# Designing a minibinder against an Hpt domain-containing protein

This site on an Hpt domain-containing protein from Pseudomonadota poses a mixed chemical problem: its hydrophobic patch is bordered by acidic side chains, which are costly to take out of water. All structures and outcomes here are computed predictions, with no binding measured.

Target sequence: MAIESVENDTPLVDEAALDELRSIMEEEFVDVLQVFLEESVNLMSEIHTGFEEESENLTRAVHTLKSCSKNVGAMRLGGIAEKMEACLVKEDMAAAKTNLEELQDVFTQSHVLIKQCMQNDMHKVA

Starting binder: SEEDDDAVLTEEELEEEMKRARARFRELKALLEASKSEEAKPIIKYLMWQVIYRVIRKYRIVKQ

Co-folded model of the target and the binder:
């Protein structure tokens, strides 16, 4: 029996989490999202390199991506990173790597949505 | 009721915490942009995310 479509109940971006962040950070909200967009690109690069070179920093980069993603409401991305981190903690590199394609795909989509959110907030001045 | 005596932070205290978080985030962002040390940058970024994580947690406790 297949329940494949139900697994996507988690949204790419949690709007309630974004609204909370906006309420908390006010004028700094856009800068928080900008830092996320820049850092997540660097973290994705470190993760890809980490699998290629078996870098000692791989687990740290995955942990950081999980944390940053959840802070800005990118919950699906954070969830995949969490799953990947669990594999790495068990020293199961092969299992962790099976999540990489999905991580990259979800990252690309999440990045677009967070950038759009940031741009919409920049246009609220008037 | 518990909201008057048992509250860890009032709405006013939460507002002060959020104001402090915004100011600290701005300071750390300026430090990151001015830094020429590749060793310092990850530390600064870590501190920035800690500021965000802590204030979100306090906000949720008060606003739930």
């Amino acid at each position: 029996m297949a329940i494949e479509s139900v697994e996507n109940d988690t949204p790419l971006v949690d709007e309630a989490a974004l609204d909370e962040l906006r309420s908390i950070m006010e004028e700094e909200f856009v800068d928080v999202l900008q830092v996320f967009l820049e850092e997540s690109v660097n973290l994705m690069s470190e993760i890809h390199t980490g699998f290629e070179e078996e870098s000692e920093n791989l687990t740290r980069a995955v942990h950081t991506l999980k944390s940053c993603s959840k802070n800005v409401g990118a919950m699906r991305l954070g969830g995949i990173a969490e799953k990947m981190e669990a594999c790495l903690v068990k020293e199961d590199m092969a299992a962790a790597k099976t999540n990489l394609e999905e991580l990259q795909d979800v990252f690309t989509q999440s990045h677009v949505l967070i950038k759009q959110c940031m741009q919409n907030d920049m246009h609220k001045v008037a | 009721s518990e909201e008057d005596d048992d509250a860890v932070l009032t709405e006013e205290e939460l507002e002060e915490e959020m104001k402090r978080a915004r100011a600290r985030f701005r300071e750390l962002k300026a430090l990151l942009e001015a830094s020429k040390s590749e060793e310092a940058k990850p530390i600064i970024k870590y501190l920035m995310w800690q500021v965000i994580y802590r204030v979100i947690r306090k906000y949720r406790i008060v606003k739930q």

The binder presents two helices. On the first, F25 meets target M25, E28, D31 and V32. On the second, W49 lies against target V32, V35, F36, C68 and V72.

Mutations are always in the binder. Each variant is built on the working design, the best so far, and replaces it only if predicted to be better.

## 1. R22H and V55M

R22 forms a salt bridge with target E26 and hydrogen-bonds to the backbone of I24, a residue V55 also touches. The mutations likely disfavor complex formation in the model and are dropped. H22 keeps the backbone bond but trades the bridge for a hydrogen bond to target E28. M55 reaches target M25 while binder M18 leaves I24, possibly through crowding.

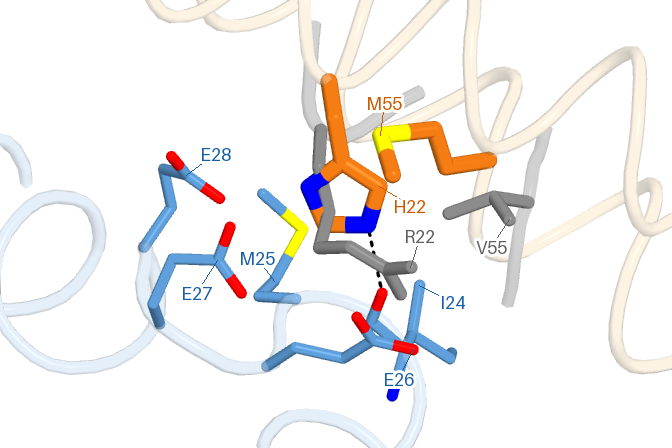
R22H and V55M beside target I24 to E28, with old side chains gray, new ones orange and target residues blue. Here and below, any dashes link polar atoms that lie close in one sampled model; only those that persist from model to model count as bonds in the text.

## 2. P42E and Q50N

Neither P42 nor Q50, both on helix 2, touches the target steadily. Relative to the working design, predicted binding improves, and both mutations are kept. N50 finds no steady partner, and E42 sits near the like charges of target E39 and E46, so the contacts do not explain the gain.

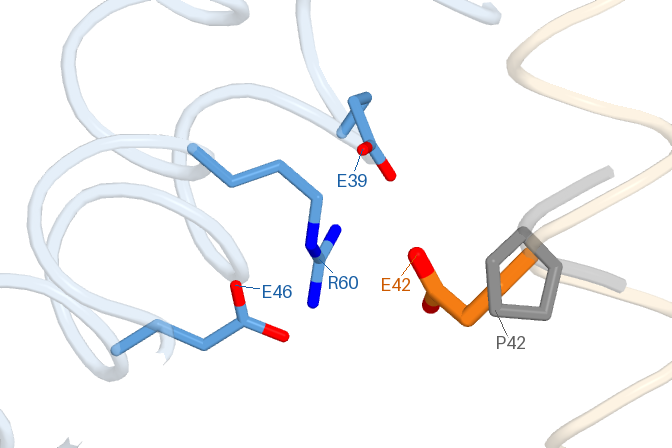
P42E with target E39, E46 and R60.

## 3. R22Y and Y59F

R22 grips the target around loop residue E26, while Y59 rests on target E20 and I24. With these mutations, the binder may well bind far less avidly, the model predicts. F59 keeps both contacts. Y22 hydrogen-bonds to target E27 but loses the I24 backbone bond and the E26 bridge, making it the likelier cause.

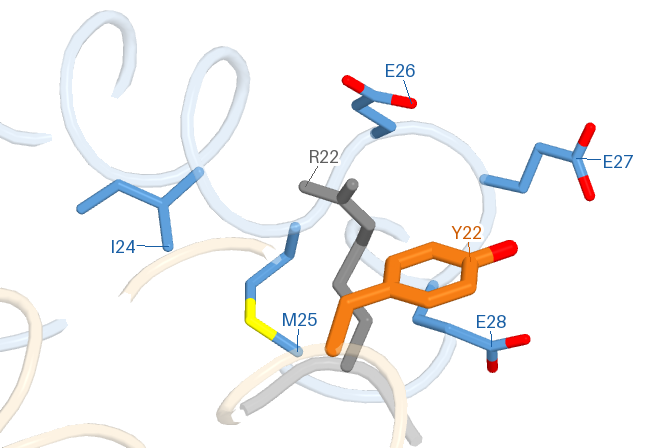
R22Y beside target I24 to E28.

## 4. A21F and I52S

A21 grazes target M25, and I52 lies against target V32 and N71. Our calculations indicate that the pair strongly disfavors complex formation. F21 meets target M25 and E28, binder R22 and F25 lose M25, and S52 retains only V32. The new ring may displace its neighbors, and small, polar serine probably covers the patch poorly.

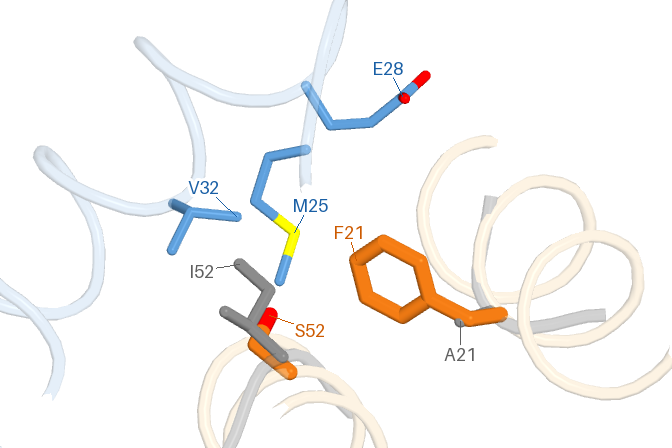
I52S and A21F near target M25, E28 and V32, with the old binder laid onto the new pose.

## 5. M18R and F25D

M18 touches target I24, and F25 spans target M25, E28, D31 and V32. By prediction, this variant should bind far less avidly than the working design. No reliable arrangement of the complex emerges. Both mutations put charge against hydrophobic surface, and D25 would also face target carboxylates, so either could be responsible.

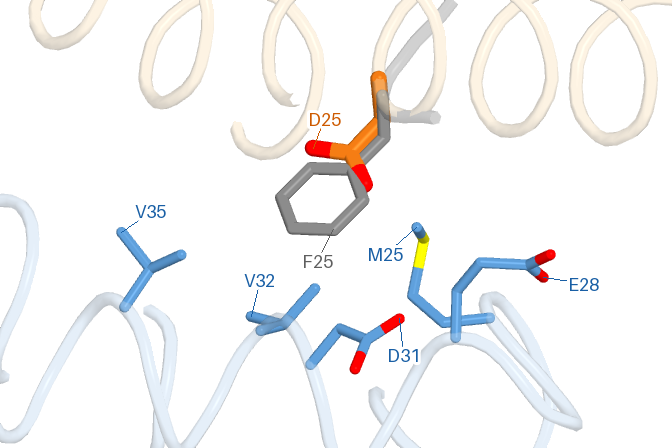
F25D with target M25, E28, D31, V32 and V35.

## 6. Y59L and R60E

Y59 covers target E20 and I24, and binder R60 forms a salt bridge with E20. The predicted effect on binding is to weaken it greatly. L59 touches only I24, and E60 has no steady partner. Binder K63 picks up E20, apparently too little to offset the lost ring and reversed charge.

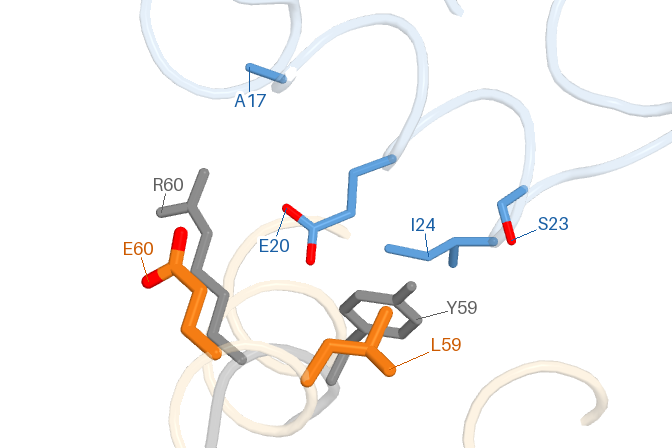
Y59L and R60E near target A17, E20, S23 and I24.

## 7. K29R and I56R

K29 touches target D31, while I56 sits against target I24 and N71. The mutations likely leave modelled complex formation unaffected and are not kept. R29 gains a salt bridge to D31, and R56 adds one to target E20, plus hydrogen bonds to the K70 and N71 backbone. The cost of desolvating these groups may cancel the gain.

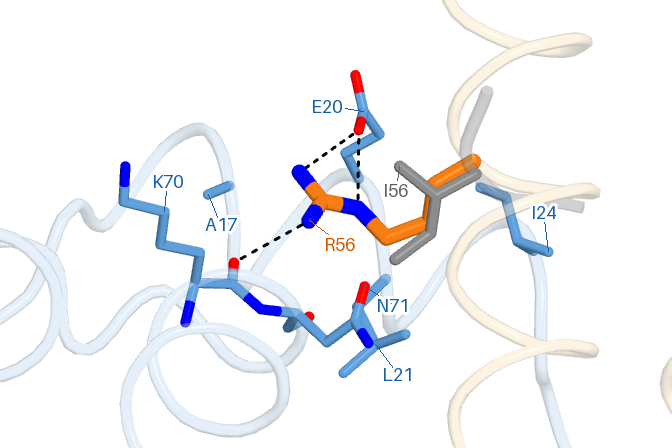
I56R among target E20, I24, K70 and N71.

## 8. R26M and K29E

R26 forms salt bridges with target E27 and E28, and K29 lies on target D31. Against the working design, predicted binding is about unchanged. M26 still touches E28, and E29 stays on D31 despite their like charges. Water may screen the charges along this edge of the site.

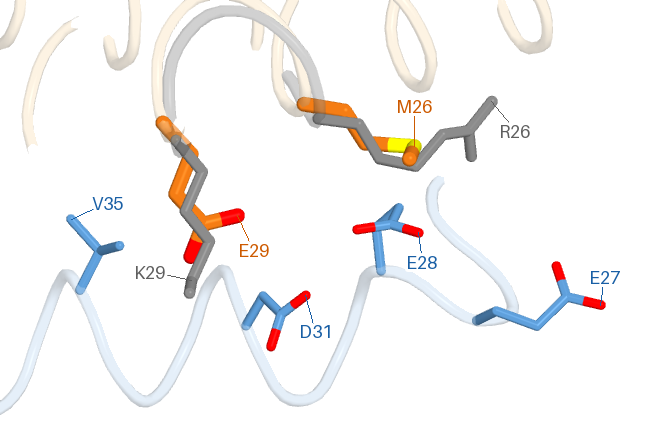
K29E and R26M near target E27, E28, D31 and V35.

## 9. M18Y and R22E

M18 rests on target I24, while R22 bonds to that residue's backbone and pairs with target E26. With these mutations, the binder is expected to bind far less avidly. The model cannot place it with confidence. Glutamate cannot donate the backbone hydrogen bond and is probably repelled by the acidic loop, though Y18 may contribute.

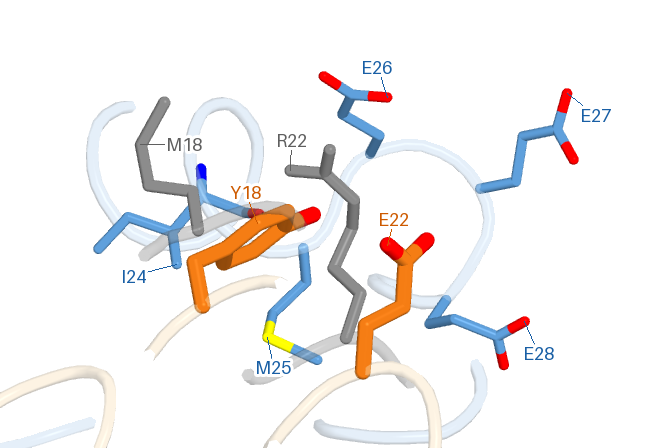
R22E and M18Y with target I24 to E28.

## 10. K45L and I56R

K45 forms a salt bridge with target E39, and I56 touches target I24 and N71. Our calculations indicate that the pair favors complex formation, and both join the working design. L45 lies against E39. R56 keeps the old contacts, pairs with target E20 and hydrogen-bonds to the K70 backbone. Since I56R brings no gain alongside K29R, the benefit may come from L45 or from the combination.

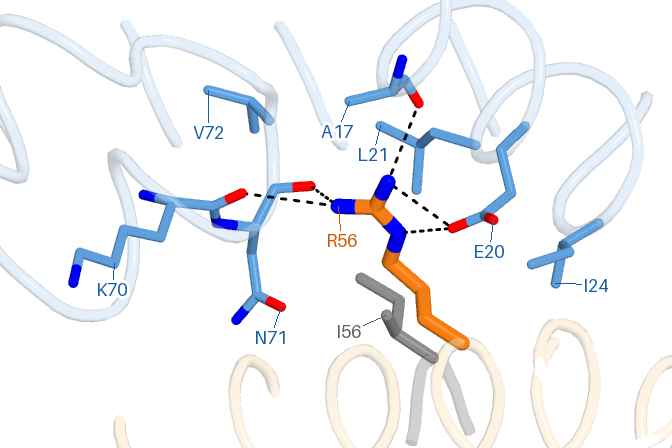
I56R with target E20, I24, K70, N71 and V72.

## 11. F25K and R56P

F25 covers target M25, D31 and V32, while R56 engages target E20, I24, K70 and N71. This variant should, by the model, bind far less avidly than the working design. No dependable pose is found. Lysine removes an aromatic face from the patch and proline probably distorts helix 2, but their effects cannot be separated.

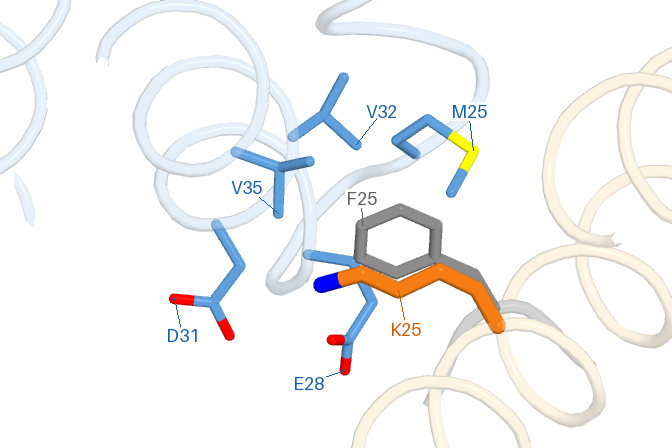
F25K near target M25, D31 and V32, with the variant laid onto the earlier design's pose.

## 12. R26N and E42Q

R26 pairs with target E27 and E28, and E42 now forms a salt bridge with the target's R60. The computed effect is to leave binding about as it is. N26 hydrogen-bonds to E28, and Q42 still touches target R60. Neutral polar contacts seem able to stand in for these bridges.

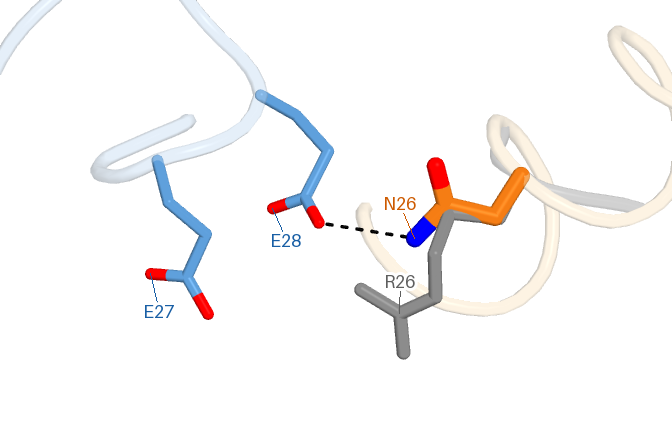
R26N beside target E27 and E28.

## 13. A21P and L45V

A21 only brushes target M25, and L45 leans on target E39. In the model, these mutations likely disfavor complex formation by a wide margin. V45 keeps E39, P21 has no steady contact, and binder R26 loses its bridge to target E27. Proline may disturb helix 1, and beta-branched valine also suits a helix less well than leucine.

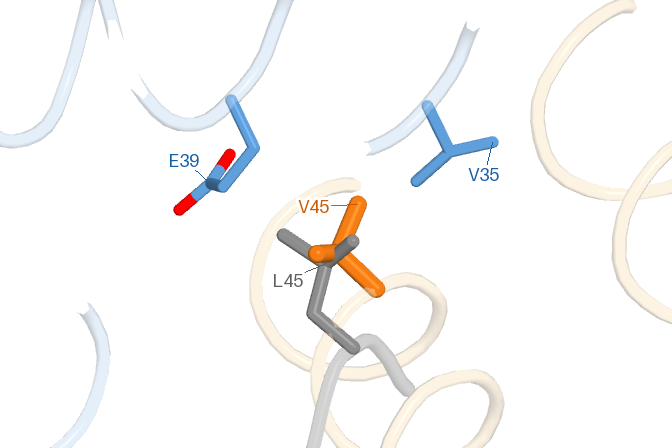
L45V near target V35 and E39.

## 14. A21V and R60Q

A21 sits at the fringe of target M25, and binder R60 pairs with target E20. Relative to the working design, predicted binding holds roughly steady. V21 settles against M25, and Q60 hydrogen-bonds to E20. Position 21 appears to accept modest bulk, and the charge at 60 may be dispensable with R56 nearby.

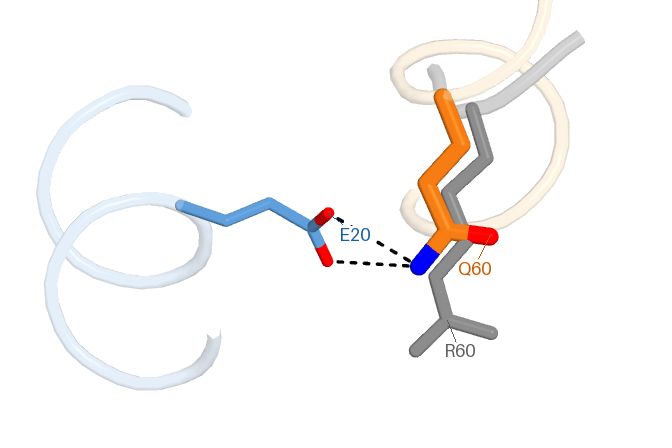
R60Q beside target E20.

## 15. R22Q and K29R

R22 bonds to the target's I24 backbone and bridges to E26, while K29 pairs with target D31. With these mutations, the modelled binder may well bind much as before. Q22 keeps the backbone bond, binder K19 takes over the E26 bridge, and R29 still touches D31. A flexible hydrogen-bond donor may be enough at 22.

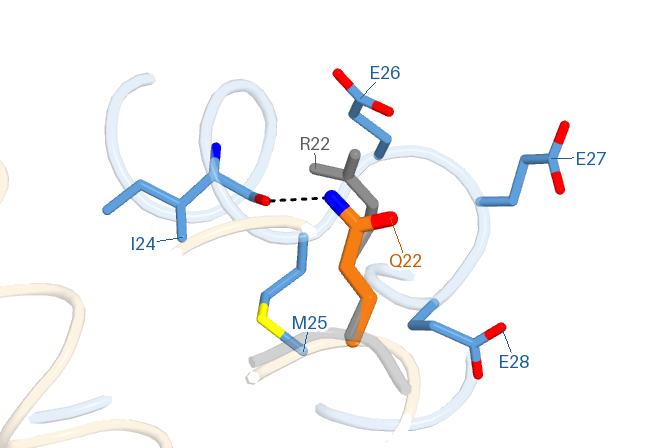
R22Q alongside target I24 to E28.

## 16. K41E and Y46A

Binder K41 and Y46, on helix 2, have no steady target partners. Our calculations indicate that the pair is roughly neutral toward complex formation. E41 and A46 find no partners either, which suggests that both positions lie outside the interface.

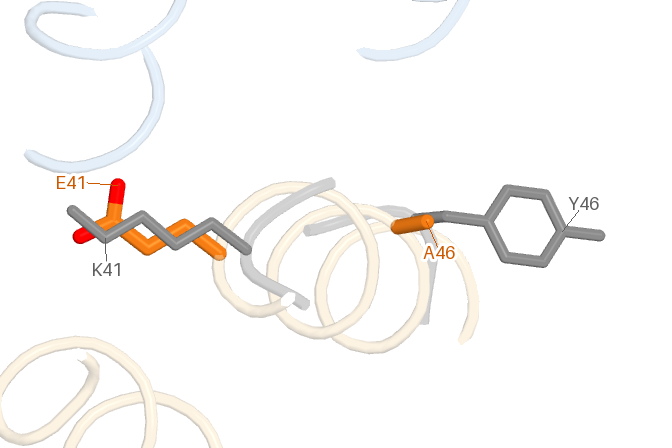
K41E and Y46A, with no target residue close enough to draw.

## 17. A21L and L45V

A21 makes glancing contact with target M25, and L45 meets target E39. This variant is expected to bind less avidly than the working design. L21 reaches M25 and V45 keeps E39, but binder V55 loses target I24. Both L45V variants fall behind, so valine may carry a cost, while their difference suggests that leucine is less disruptive than proline at 21.

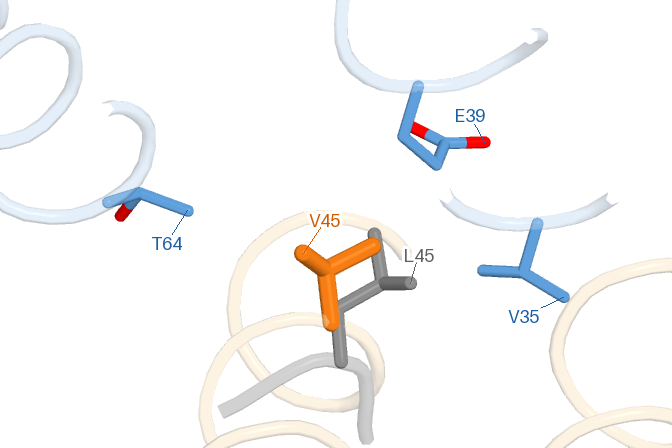
L45V with target V35, E39 and T64.

## 18. R26K and R60K

R26 bridges to target E27 and E28, and binder R60 to target E20. The predicted effect is to leave binding essentially as it is. K26 touches E28 without either bridge, and K60 keeps the pairing with E20. Neither position seems to need arginine specifically.

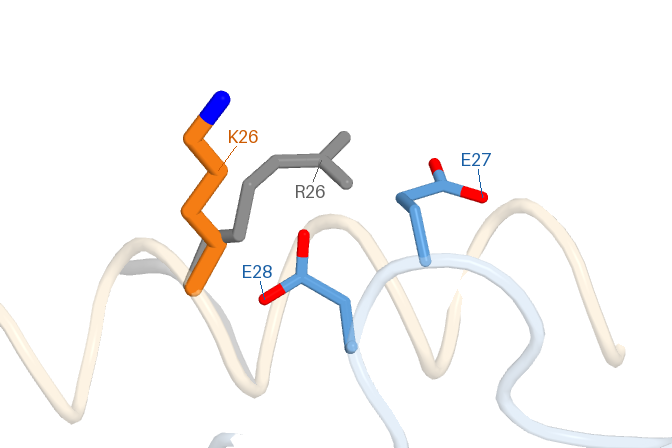
R26K beside target E27 and E28.

## What this target wants from a binder

The best design carries P42E, K45L, Q50N and I56R. It is predicted to be far better than the start, and its interface is modelled with confidence.

Final binder: SEEDDDAVLTEEELEEEMKRARARFRELKALLEASKSEEAKEIILYLMWNVIYRVRRKYRIVKQ

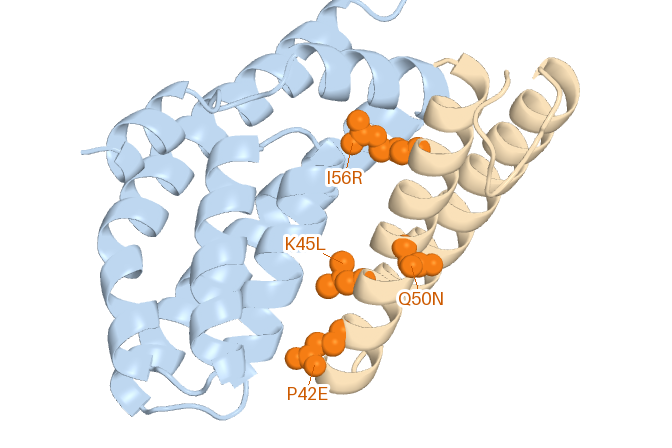
The final complex, target pale blue and binder pale orange, with side chains that differ from the start as orange spheres.

The predictions favor a hydrophobic center. Binder F25, M48, W49 and I52 cover the patch around target V32 and V35, while M18, V55 and Y59 gather around target I24. M48 and W49 are never mutated, so their roles rest on contacts alone.

At the acidic rim, the predictions favor a flexible donor at binder position 22, arginine or glutamine, that reaches the target's I24 backbone. They also favor L45 together with R56, which face target E39 and E20 respectively. Binder position 60 accepts arginine, lysine or glutamine, position 21 suits alanine or valine, and positions 26 and 29 tolerate varied chemistry. An extra salt bridge does not by itself signal better predicted binding.

Because the mutations come in pairs, the warnings are inferences. The predictions argue against charge at binder position 25, glutamate at 22 or 60, rings at 21 or 22, a small polar residue at 52, and proline within the contacting stretch of either helix.